# Tuning a helical minibinder against V/A-type ATPase subunit E

A lysine caught between two glutamates of the starting binder marks one edge of this site, a largely hydrophobic helical surface with charged borders. The target is subunit E of a V/A-type H+-transporting ATPase from Peptoniphilaceae, and the binder is a three-helix miniprotein.

Target sequence: MILLENKLDIFEKIVFLDKEKECLEKLVEEKSKVQKDLEDKEKELDGVKAEIIERRVNLANRQKYEMISEVNENSRILELQKDEELLSKLIEELYKKVLSFVETDEYLNFVANKFKGAVCDLKQGKYIVGILDEDREKLSKKLIEIAEDKNLELEYEKLPTQYLGGFTISDYNKTYTIDGSFKTMIEESRYDIGKLLHSTLKKAGGEI

Starting binder: SWKKMFVKLFFEVLFERVEKYENGELSDYDDKDDIRYLMRRYNVETVEELKEIVEKLKEEALEKL

Predicted complex (target, then binder):
């Protein structure tokens, strides 16, 4: 027969175990809640971190592209400047060759033939011909002979020395001028040569 | 014609500079650098290759006239 005191001890023990179980369940529940909150916060911070990294990578890539584009443009400008400097040097050397050429008999024949071509379509009449003072003794006779075949009357004037050689032909009223000077021909040729050099250099430099 | 004559003289000037470079006859640093620039620009490694390019450019220029 169980004493009444033993029944009370058993009852108190059951109540204590139920309370202990309830407290442990609440503790496990709170730990799970905290763990979930930590996981949720970690996820949020990982998302913020990924977003910051992506934004900084995109900014760095944009800056990289801009720098590469600027370097390529500056390189192209420097190449164009170098090409023009080289062309100018070569044209200066060409002027020196021309100055030597104008002292030759070949020059005199060349000018005479050019003059003959230039006067081919002129109406008979009076014309003003510019030639260098140095050329006056050597060329006058040849030019007069050509002019007589075309019934042209020539009056000579001084061609400035900066024209390098050749001739000019004006009508007597100076309403038009035919410029057969070497300066003009070199300047026209410089433009055409410059276009060809830049076009060819651009292809070689821009193509593989 | 006169344009063809000046084009020929121009490429003669260029060719003479290339030959002087090949023979070690260019004394000026900038003139040597001009030839090195052209070799780099045309992606050629020898002066002989550069001479071939110069002749080709001359032929192309004369054809356009």
């Amino acid at each position: 027969m169980i004493l009444l005191e033993n029944k009370l001890d058993i009852f108190e023990k059951i109540v204590f175990l139920d309370k202990e179980k309830e407290c442990l369940e609440k503790l496990v529940e709170e730990k799970s809640k905290v763990q979930k909150d930590l996981e949720d916060k970690e996820k949020e911070l990982d998302g913020v971190k990924a977003e910051i990294i992506e934004r900084r990578v995109n900014l760095a890539n944009r800056q990289k592209y801009e720098m590469i584009s600027e370097v390529n443009e500056n390189s192209r400008i420097l190449e164009l400047q170098k090409d023009e400097e080289l062309l100018s040097k070569l044209i200066e050397e060409l002027y020196k060759k021309v100055l030597s050429f104008v002292e030759t008999d070949e020059y005199l024949n060349f000018v005479a033939n050019k003059f003959k071509g230039a006067v081919c379509d002129l109406k008979q009449g009076k014309y003003i011909v510019g030639i260098l003072d140095e050329d006056r003794e050597k060329l006058s006779k040849k030019l007069i002979e050509i002019a007589e075949d075309k019934n042209l009357e020539l009056e000579y004037e001084k061609l400035p020395t900066q024209y390098l050689g050749g001739f000019t032909i004006s009508d007597y009223n100076k309403t038009y001028t035919i410029d057969g000077s070497f300066k003009t021909m070199i300047e026209e040729s410089r433009y055409d040569i410059g276009k060809l050099l830049h076009s060819t250099l651009k292809k070689a430099g821009g193509e593989i | 014609s006169w344009k063809k004559m000046f084009v020929k003289l121009f490429f003669e000037v260029l060719f003479e500079r290339v030959e002087k470079y090949e023979n070690g006859e260019l004394s000026d640093y900038d003139d040597k650098d001009d030839i090195r620039y052209l070799m780099r620009r045309y992606n050629v490694e020898t002066v002989e290759e550069l001479k071939e390019i110069v002749e080709k450019l001359k032929e192309e220029a004369l054809e356009k006239l």

All structures and outcomes here come from computational predictions of the interface, not from measurements. Residues numbered up to 65 are the binder's, and higher numbers are the target's. Each round is compared with the working design, the best so far.

## Round 1: Positions 16 and 41

Glutamate 16 goes to lysine and arginine 41 to proline. Glu16 pairs with Lys97, while Arg41 bridges Glu79 and Asp83 and hydrogen-bonds to Leu201's backbone.

The predicted effect is negative. Lys16 finds no lasting partner and Pro41 only grazes Leu201. Lost salt bridges are a likely cause, and proline may also distort the second helix.

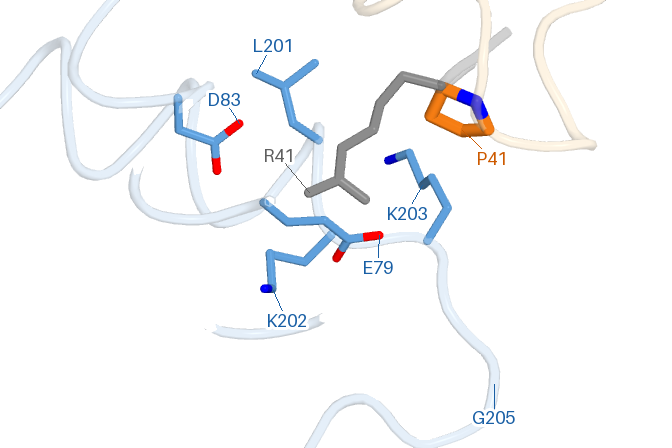
Arginine 41 to proline near Glu79, Asp83 and Leu201, with the old side chain gray, the new one orange and target residues blue. The close-ups each come from a single predicted structure, whose polar contacts are dashed; a bond that most other predictions lack is treated as absent in the text.

## Round 2: Positions 14 and 41

Leucine 14, which brushes Leu90, goes to tyrosine, and arginine 41, beside the acidic pair, to methionine.

The modelled interaction gets weaker. Tyr14 settles against Leu90, and Met41 against Glu79. Methionine suits a helix but cannot offset Glu79 and Asp83, which points to missing charge.

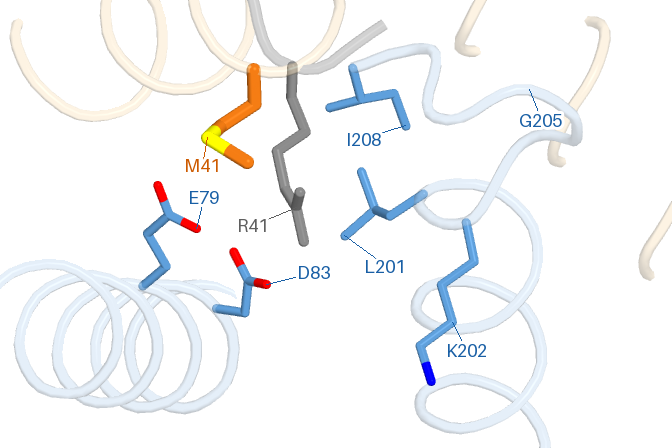
Arginine 41 to methionine, with Glu79, Asp83 and Leu201.

## Round 3: Positions 2 and 5

Tryptophan 2 goes to histidine and methionine 5 to lysine. Trp2 lies against Phe110, Lys114, Phe182 and Met185, and Met5 against Phe101.

This pair comes out ahead in the prediction and is kept. His2 retains only Phe110 and Lys114, while Lys5 spans Phe101 and Phe110 and pairs with Glu106. Lysine's greasy stem and charged tip plausibly suit this mixed patch.

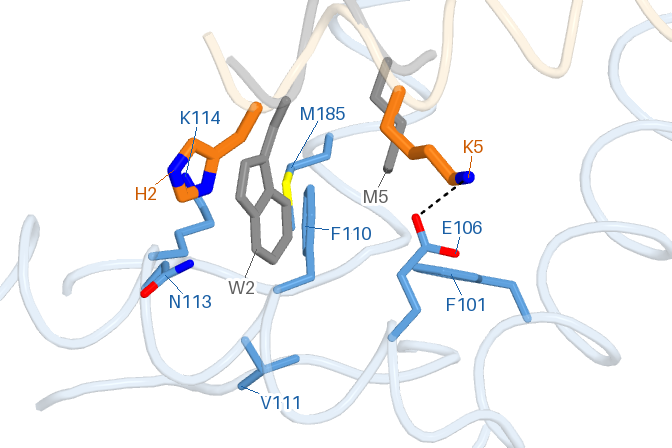
Tryptophan 2 to histidine and methionine 5 to lysine, near Phe101, Glu106, Phe110 and Lys114.

## Round 4: Positions 2 and 5 again

Histidine 2, on Phe110 and Lys114, goes to glutamate. Lysine 5, on Phe101, Phe110 and Glu106, goes to isoleucine.

The change is predicted to be neutral, so the working design stands. Ile5 keeps both aromatic contacts but loses Glu106, and Glu2 pairs with Lys114. One salt bridge may simply replace another.

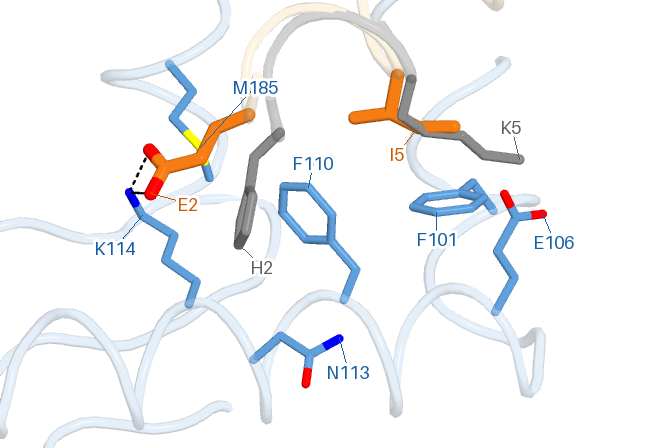
Lysine 5 to isoleucine and histidine 2 to glutamate, near Phe101, Glu106, Phe110 and Lys114.

## Round 5: Positions 5, 17 and 38

The mutations are lysine 5 to arginine, arginine 17 to glutamine and leucine 38 to serine. Lys5 bridges to Glu106, Arg17 bridges to Glu93 near Lys89, and Leu38 covers Leu86.

Together they are expected to hurt. Arg5 reproduces lysine's contacts, so suspicion falls on Gln17, which disengages, and Ser38, which hardly reaches Leu86.

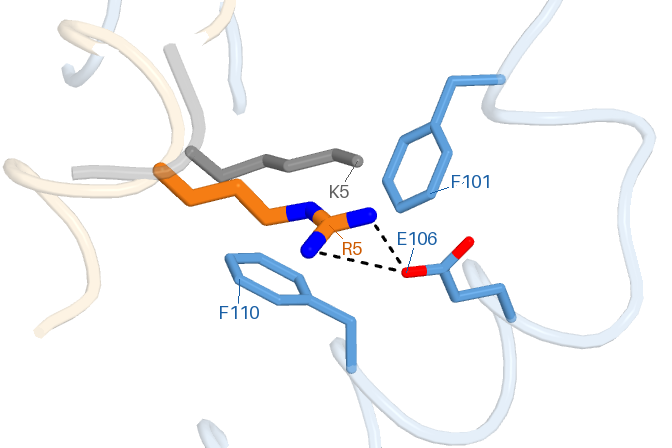
Lysine 5 to arginine, with Phe101, Glu106 and Phe110.

## Round 6: Positions 6 and 13

Phenylalanine 6 and valine 13 each go to isoleucine. Phe6 touches Val98, Phe182, Met185 and Ile186, and Val13 touches Leu90, Glu93 and Lys97.

The modelled interaction gets stronger, and both carry forward. Ile6 meets Phe182, Ile186 and Ser189, while Ile13 trades Leu90 for Leu94. Phe10 also gains Leu94 and Arg17 gains Leu90, suggesting that the first helix seats better.

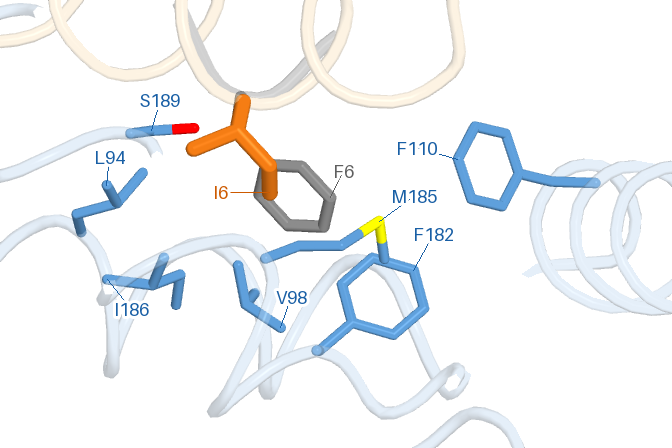
Phenylalanine 6 to isoleucine, among Val98, Phe182, Met185, Ile186 and Ser189.

## Round 7: Positions 9, 17 and 61

Leucine 9 goes to valine, arginine 17 to tyrosine and alanine 61 to glutamate. Leu9 rests on Leu94 and Lys97, Arg17 lies along Lys89 and Leu90 and pairs with Glu93, and Ala61 skims Leu196.

The predicted effect is strongly negative. Val9 loses Lys97, Tyr17 makes only glancing contacts, and Glu61 leans on hydrophobic Leu196. Neighbouring packing on Phe101, Phe182 and Leu94 also disappears, so the first helix probably loosens.

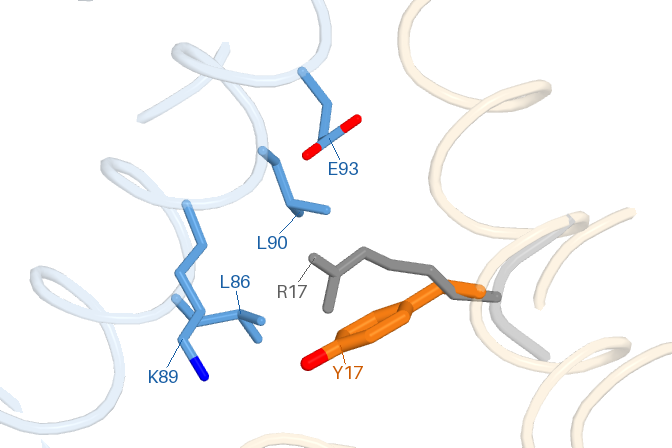
Arginine 17 to tyrosine, with Leu86, Lys89, Leu90 and Glu93.

## Round 8: Positions 10 and 31

Phenylalanine 10, nested among Leu87, Leu90, Ile91, Leu94 and Ile193, goes to tyrosine. Aspartate 31, paired with Lys89, goes to glutamate.

This variant comes out behind in the prediction. Tyr10 keeps the same neighbours but brings a hydroxyl into an oily pocket, and Glu31 lets go of Lys89. Either could be the cost.

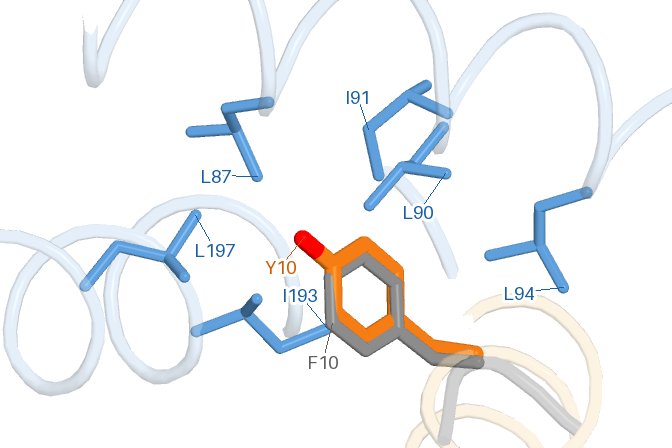
Phenylalanine 10 to tyrosine, among Leu87, Leu90, Ile91, Leu94 and Ile193.

## Round 9: Positions 9, 42 and 57

Leucine 9 goes to methionine, tyrosine 42 to leucine and leucine 57 to methionine. Leu9 touches Leu94 and Lys97, Tyr42 touches Thr200 and Leu201, and Leu57 touches Leu197 and Thr200.

The set is predicted to be beneficial and joins the working design. Met9 additionally reaches Phe101, Leu42 keeps both partners, and Met57 keeps Thr200. The longer reach at 9 may contribute, though it is not tested alone. The gain comes despite losing the Glu16–Lys97 and Arg41–Glu79 bridges.

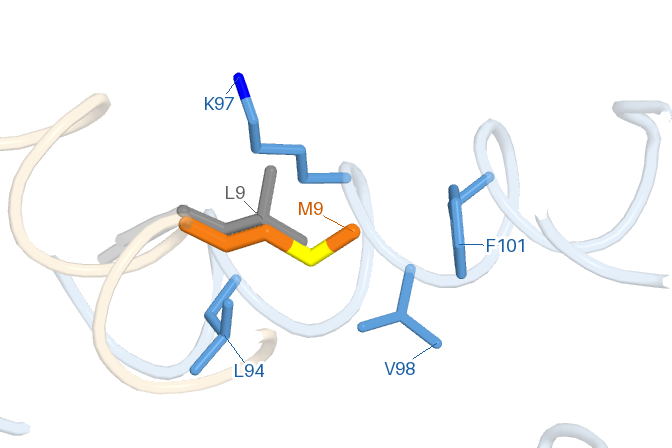
Leucine 9 to methionine, with Leu94, Lys97 and Phe101.

## Round 10: Positions 3, 5 and 30

Lysine 3 goes to arginine, lysine 5 to asparagine and aspartate 30 to lysine. The lysines pair with Glu188 and Glu106 respectively, and Asp30 is just within reach of Lys89.

The prediction says these hurt. Arg3 switches its bridge to Asp192, and Lys30 stays marginal. Asn5, which loses both Phe101 and Glu106, may be too short.

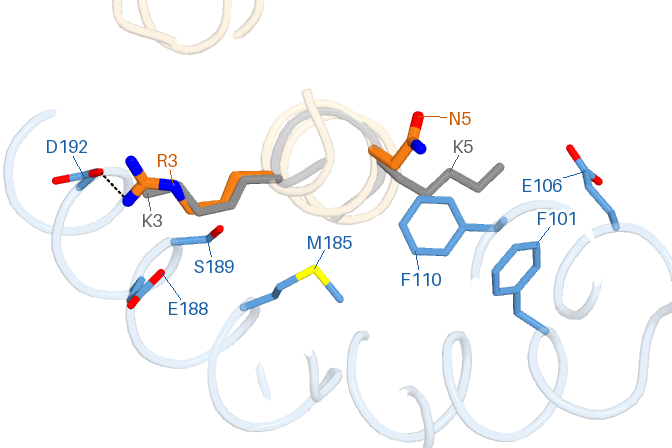
Lysine 3 to arginine and lysine 5 to asparagine, near Phe101, Glu106, Phe110, Glu188 and Asp192.

## Round 11: Positions 17 and 38

Arginine 17, stretched along Lys89 and Leu90, goes to aspartate. Leucine 38, on Leu86, goes to glutamine.

The modelled interaction gets much weaker. Asp17 scarcely reaches Leu90, Gln38 puts a polar group on Leu86, and Phe10 slips off Leu87 and Ile91. Hydrophobic cover seems to matter more than removing the like charge beside Lys89.

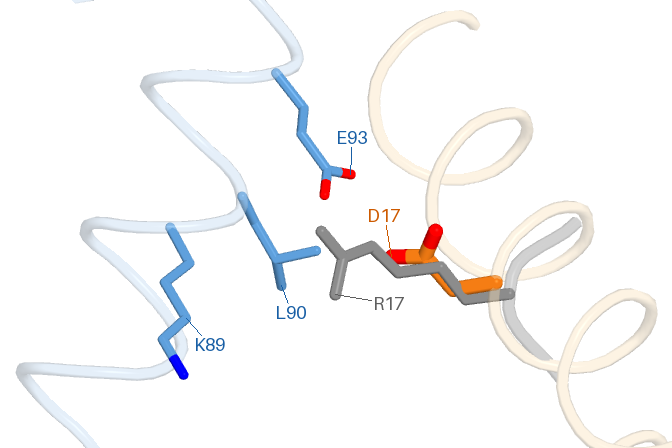
Arginine 17 to aspartate, with Lys89, Leu90 and Glu93.

## Round 12: Positions 37 and 41

Tyrosine 37 goes to arginine and arginine 41 to glutamate. Tyr37 lies on Lys82 and hydrogen-bonds to Asp83 and Glu79's backbone, while Arg41 bridges to Asp83 and touches Glu79 and Leu201.

The prediction is essentially unchanged, and neither is kept. Glu41 faces like charges at Glu79 and Asp83, but Arg37 takes over the Asp83 bridge. The positive charge can apparently come from either helical turn.

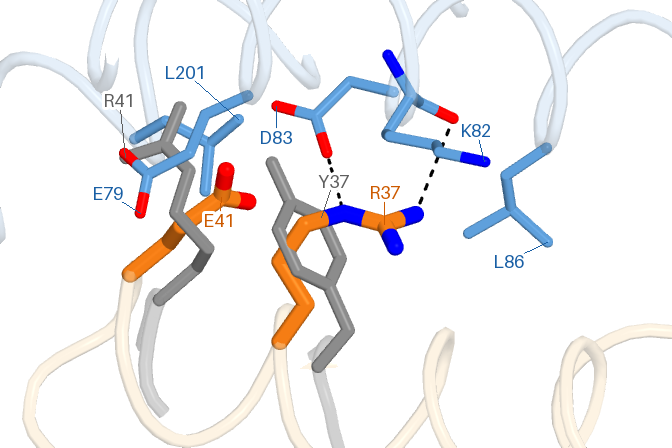
Arginine 41 to glutamate and tyrosine 37 to arginine, near Glu79, Lys82 and Asp83.

## Round 13: Positions 41 and 53

Arginine 41, Asp83's partner, goes to tryptophan, and isoleucine 53, which grazes Thr200, to methionine.

The pair is predicted to be deleterious. Trp41 lies against Asp83, Leu197 and Leu201, and Met53 has no stable contact. Added bulk probably cannot replace a countercharge for Asp83.

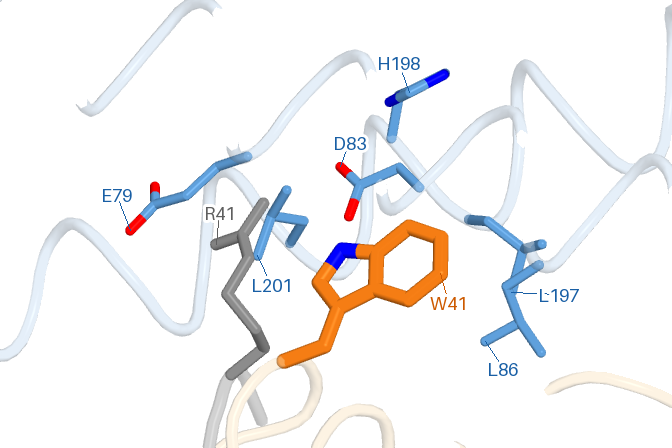
Arginine 41 to tryptophan, with Asp83, Leu197 and Leu201.

## Round 14: Positions 2 and 37

Histidine 2 and tyrosine 37 each go to tryptophan. His2 touches Phe110 and Lys114, and Tyr37 engages Glu79, Lys82 and Asp83.

The result falls behind in the prediction, although Trp2 adds Val111, Phe182 and Met185. Trp37 keeps the hydrogen bond to Asp83 but not to Glu79's backbone, while Lys3 loses its Glu188 bridge and Leu38 leaves Leu86. The larger rings may displace their neighbours.

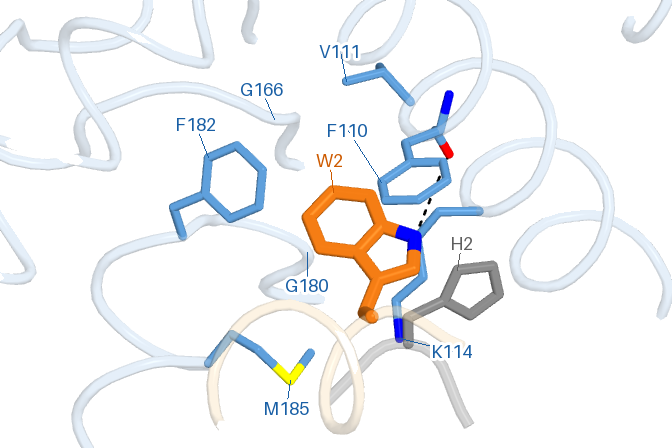
Histidine 2 to tryptophan, with Phe110, Val111, Lys114, Phe182 and Met185.

## Round 15: Positions 10, 17 and 40

Phenylalanine 10 goes to leucine, and arginines 17 and 40 go to lysine. Phe10 fills the pocket around Ile91, Arg17 lies on Lys89 and Leu90, and Arg40 brushes Glu79.

The predicted effect is negative. Leu10 falls short of Leu87 and Ile91, Lys17 trades its packing for a bridge to Glu93, and Lys40 disengages. An underfilled pocket is one likely cause.

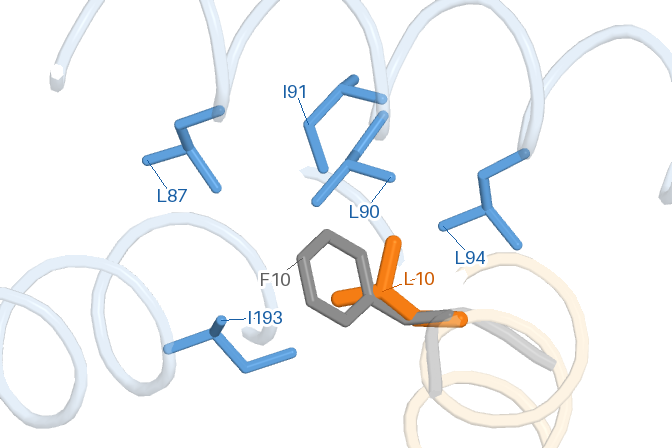
Phenylalanine 10 to leucine, among Leu87, Leu90, Ile91, Leu94 and Ile193.

## Round 16: Positions 3 and 34

Lysine 3, paired with Glu188, goes to glutamate. Aspartate 34, which bridges Lys82 and Lys89 over Leu86, goes to lysine.

These reversals are expected to hurt. Glu3 now faces Glu188, and Lys34 lies against Glu85, Leu86 and Lys89. Repulsion plausibly replaces attraction at both spots.

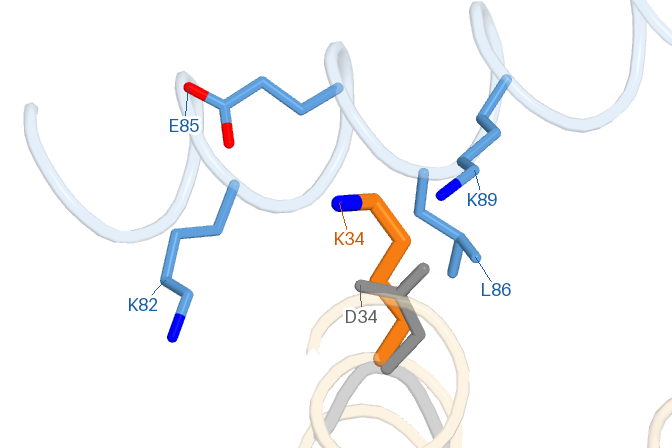
Aspartate 34 to lysine, with Lys82, Glu85, Leu86 and Lys89.

## Round 17: Positions 34 and 57

Aspartate 34, between Lys82 and Lys89, goes to asparagine. Methionine 57, on Thr200, goes to proline.

The modelled interaction weakens. Asn34 keeps just a hydrogen bond to Lys82, Pro57 skims Leu196 and Thr200, and Phe10 loses Leu87 and Ile91. Both the missing charge and a proline within the third helix could contribute.

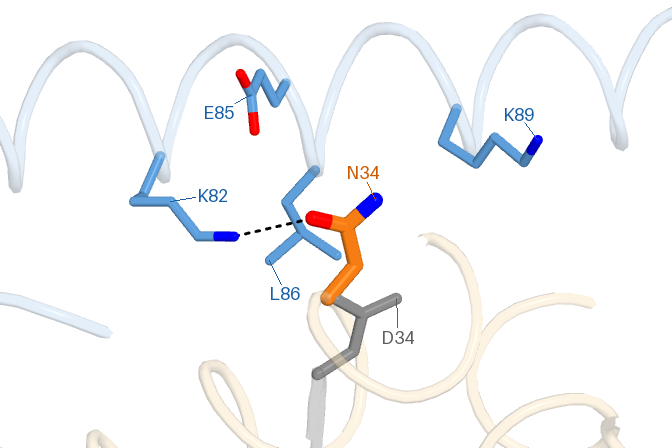
Aspartate 34 to asparagine, with Lys82, Leu86 and Lys89.

## What this target wants

The best design combines the mutations of rounds 3, 6 and 9. It comes out far ahead of the start in the prediction, with a confidently modelled interface.

Final binder: SHKKKIVKMFFEILFERVEKYENGELSDYDDKDDIRYLMRRLNVETVEELKEIVEKMKEEALEKL

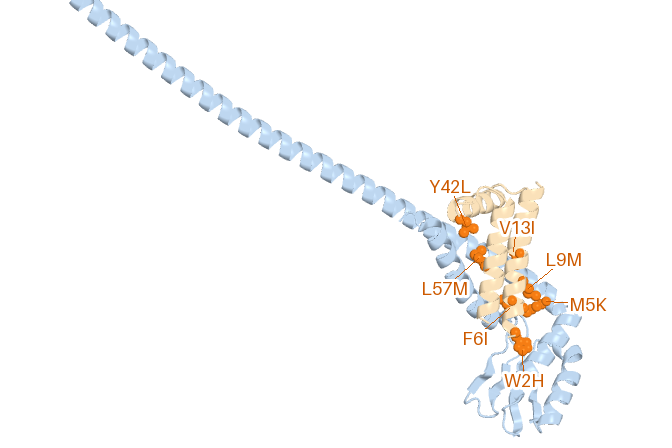
The final complex, with the target pale blue, the binder pale orange and side chains that differ from the start as orange spheres.

The predictions favor a hydrophobic stripe on the binder's first helix: phenylalanine at 10 in the pocket around Ile91, isoleucines at 6 and 13, and methionine at 9 reaching Phe101. Arg17 adds a long stem over Leu90, while Leu38 covers Leu86 and Leu42 meets Leu201. Since mutations always come in groups, each single preference is an inference.

Around that core, they favor complementary charge: an acid at 34 between Lys82 and Lys89, arginine at 41 (or perhaps 37) for Asp83, and lysines at 3 and 5 for Glu188 and Glu106. Position 5 also seems to accept isoleucine when glutamate sits at 2.

They disfavor helical prolines, uncompensated charge reversals, polar replacements at 10 or 38, shorter side chains at 9, 10 or 17, and tryptophans added around the rim.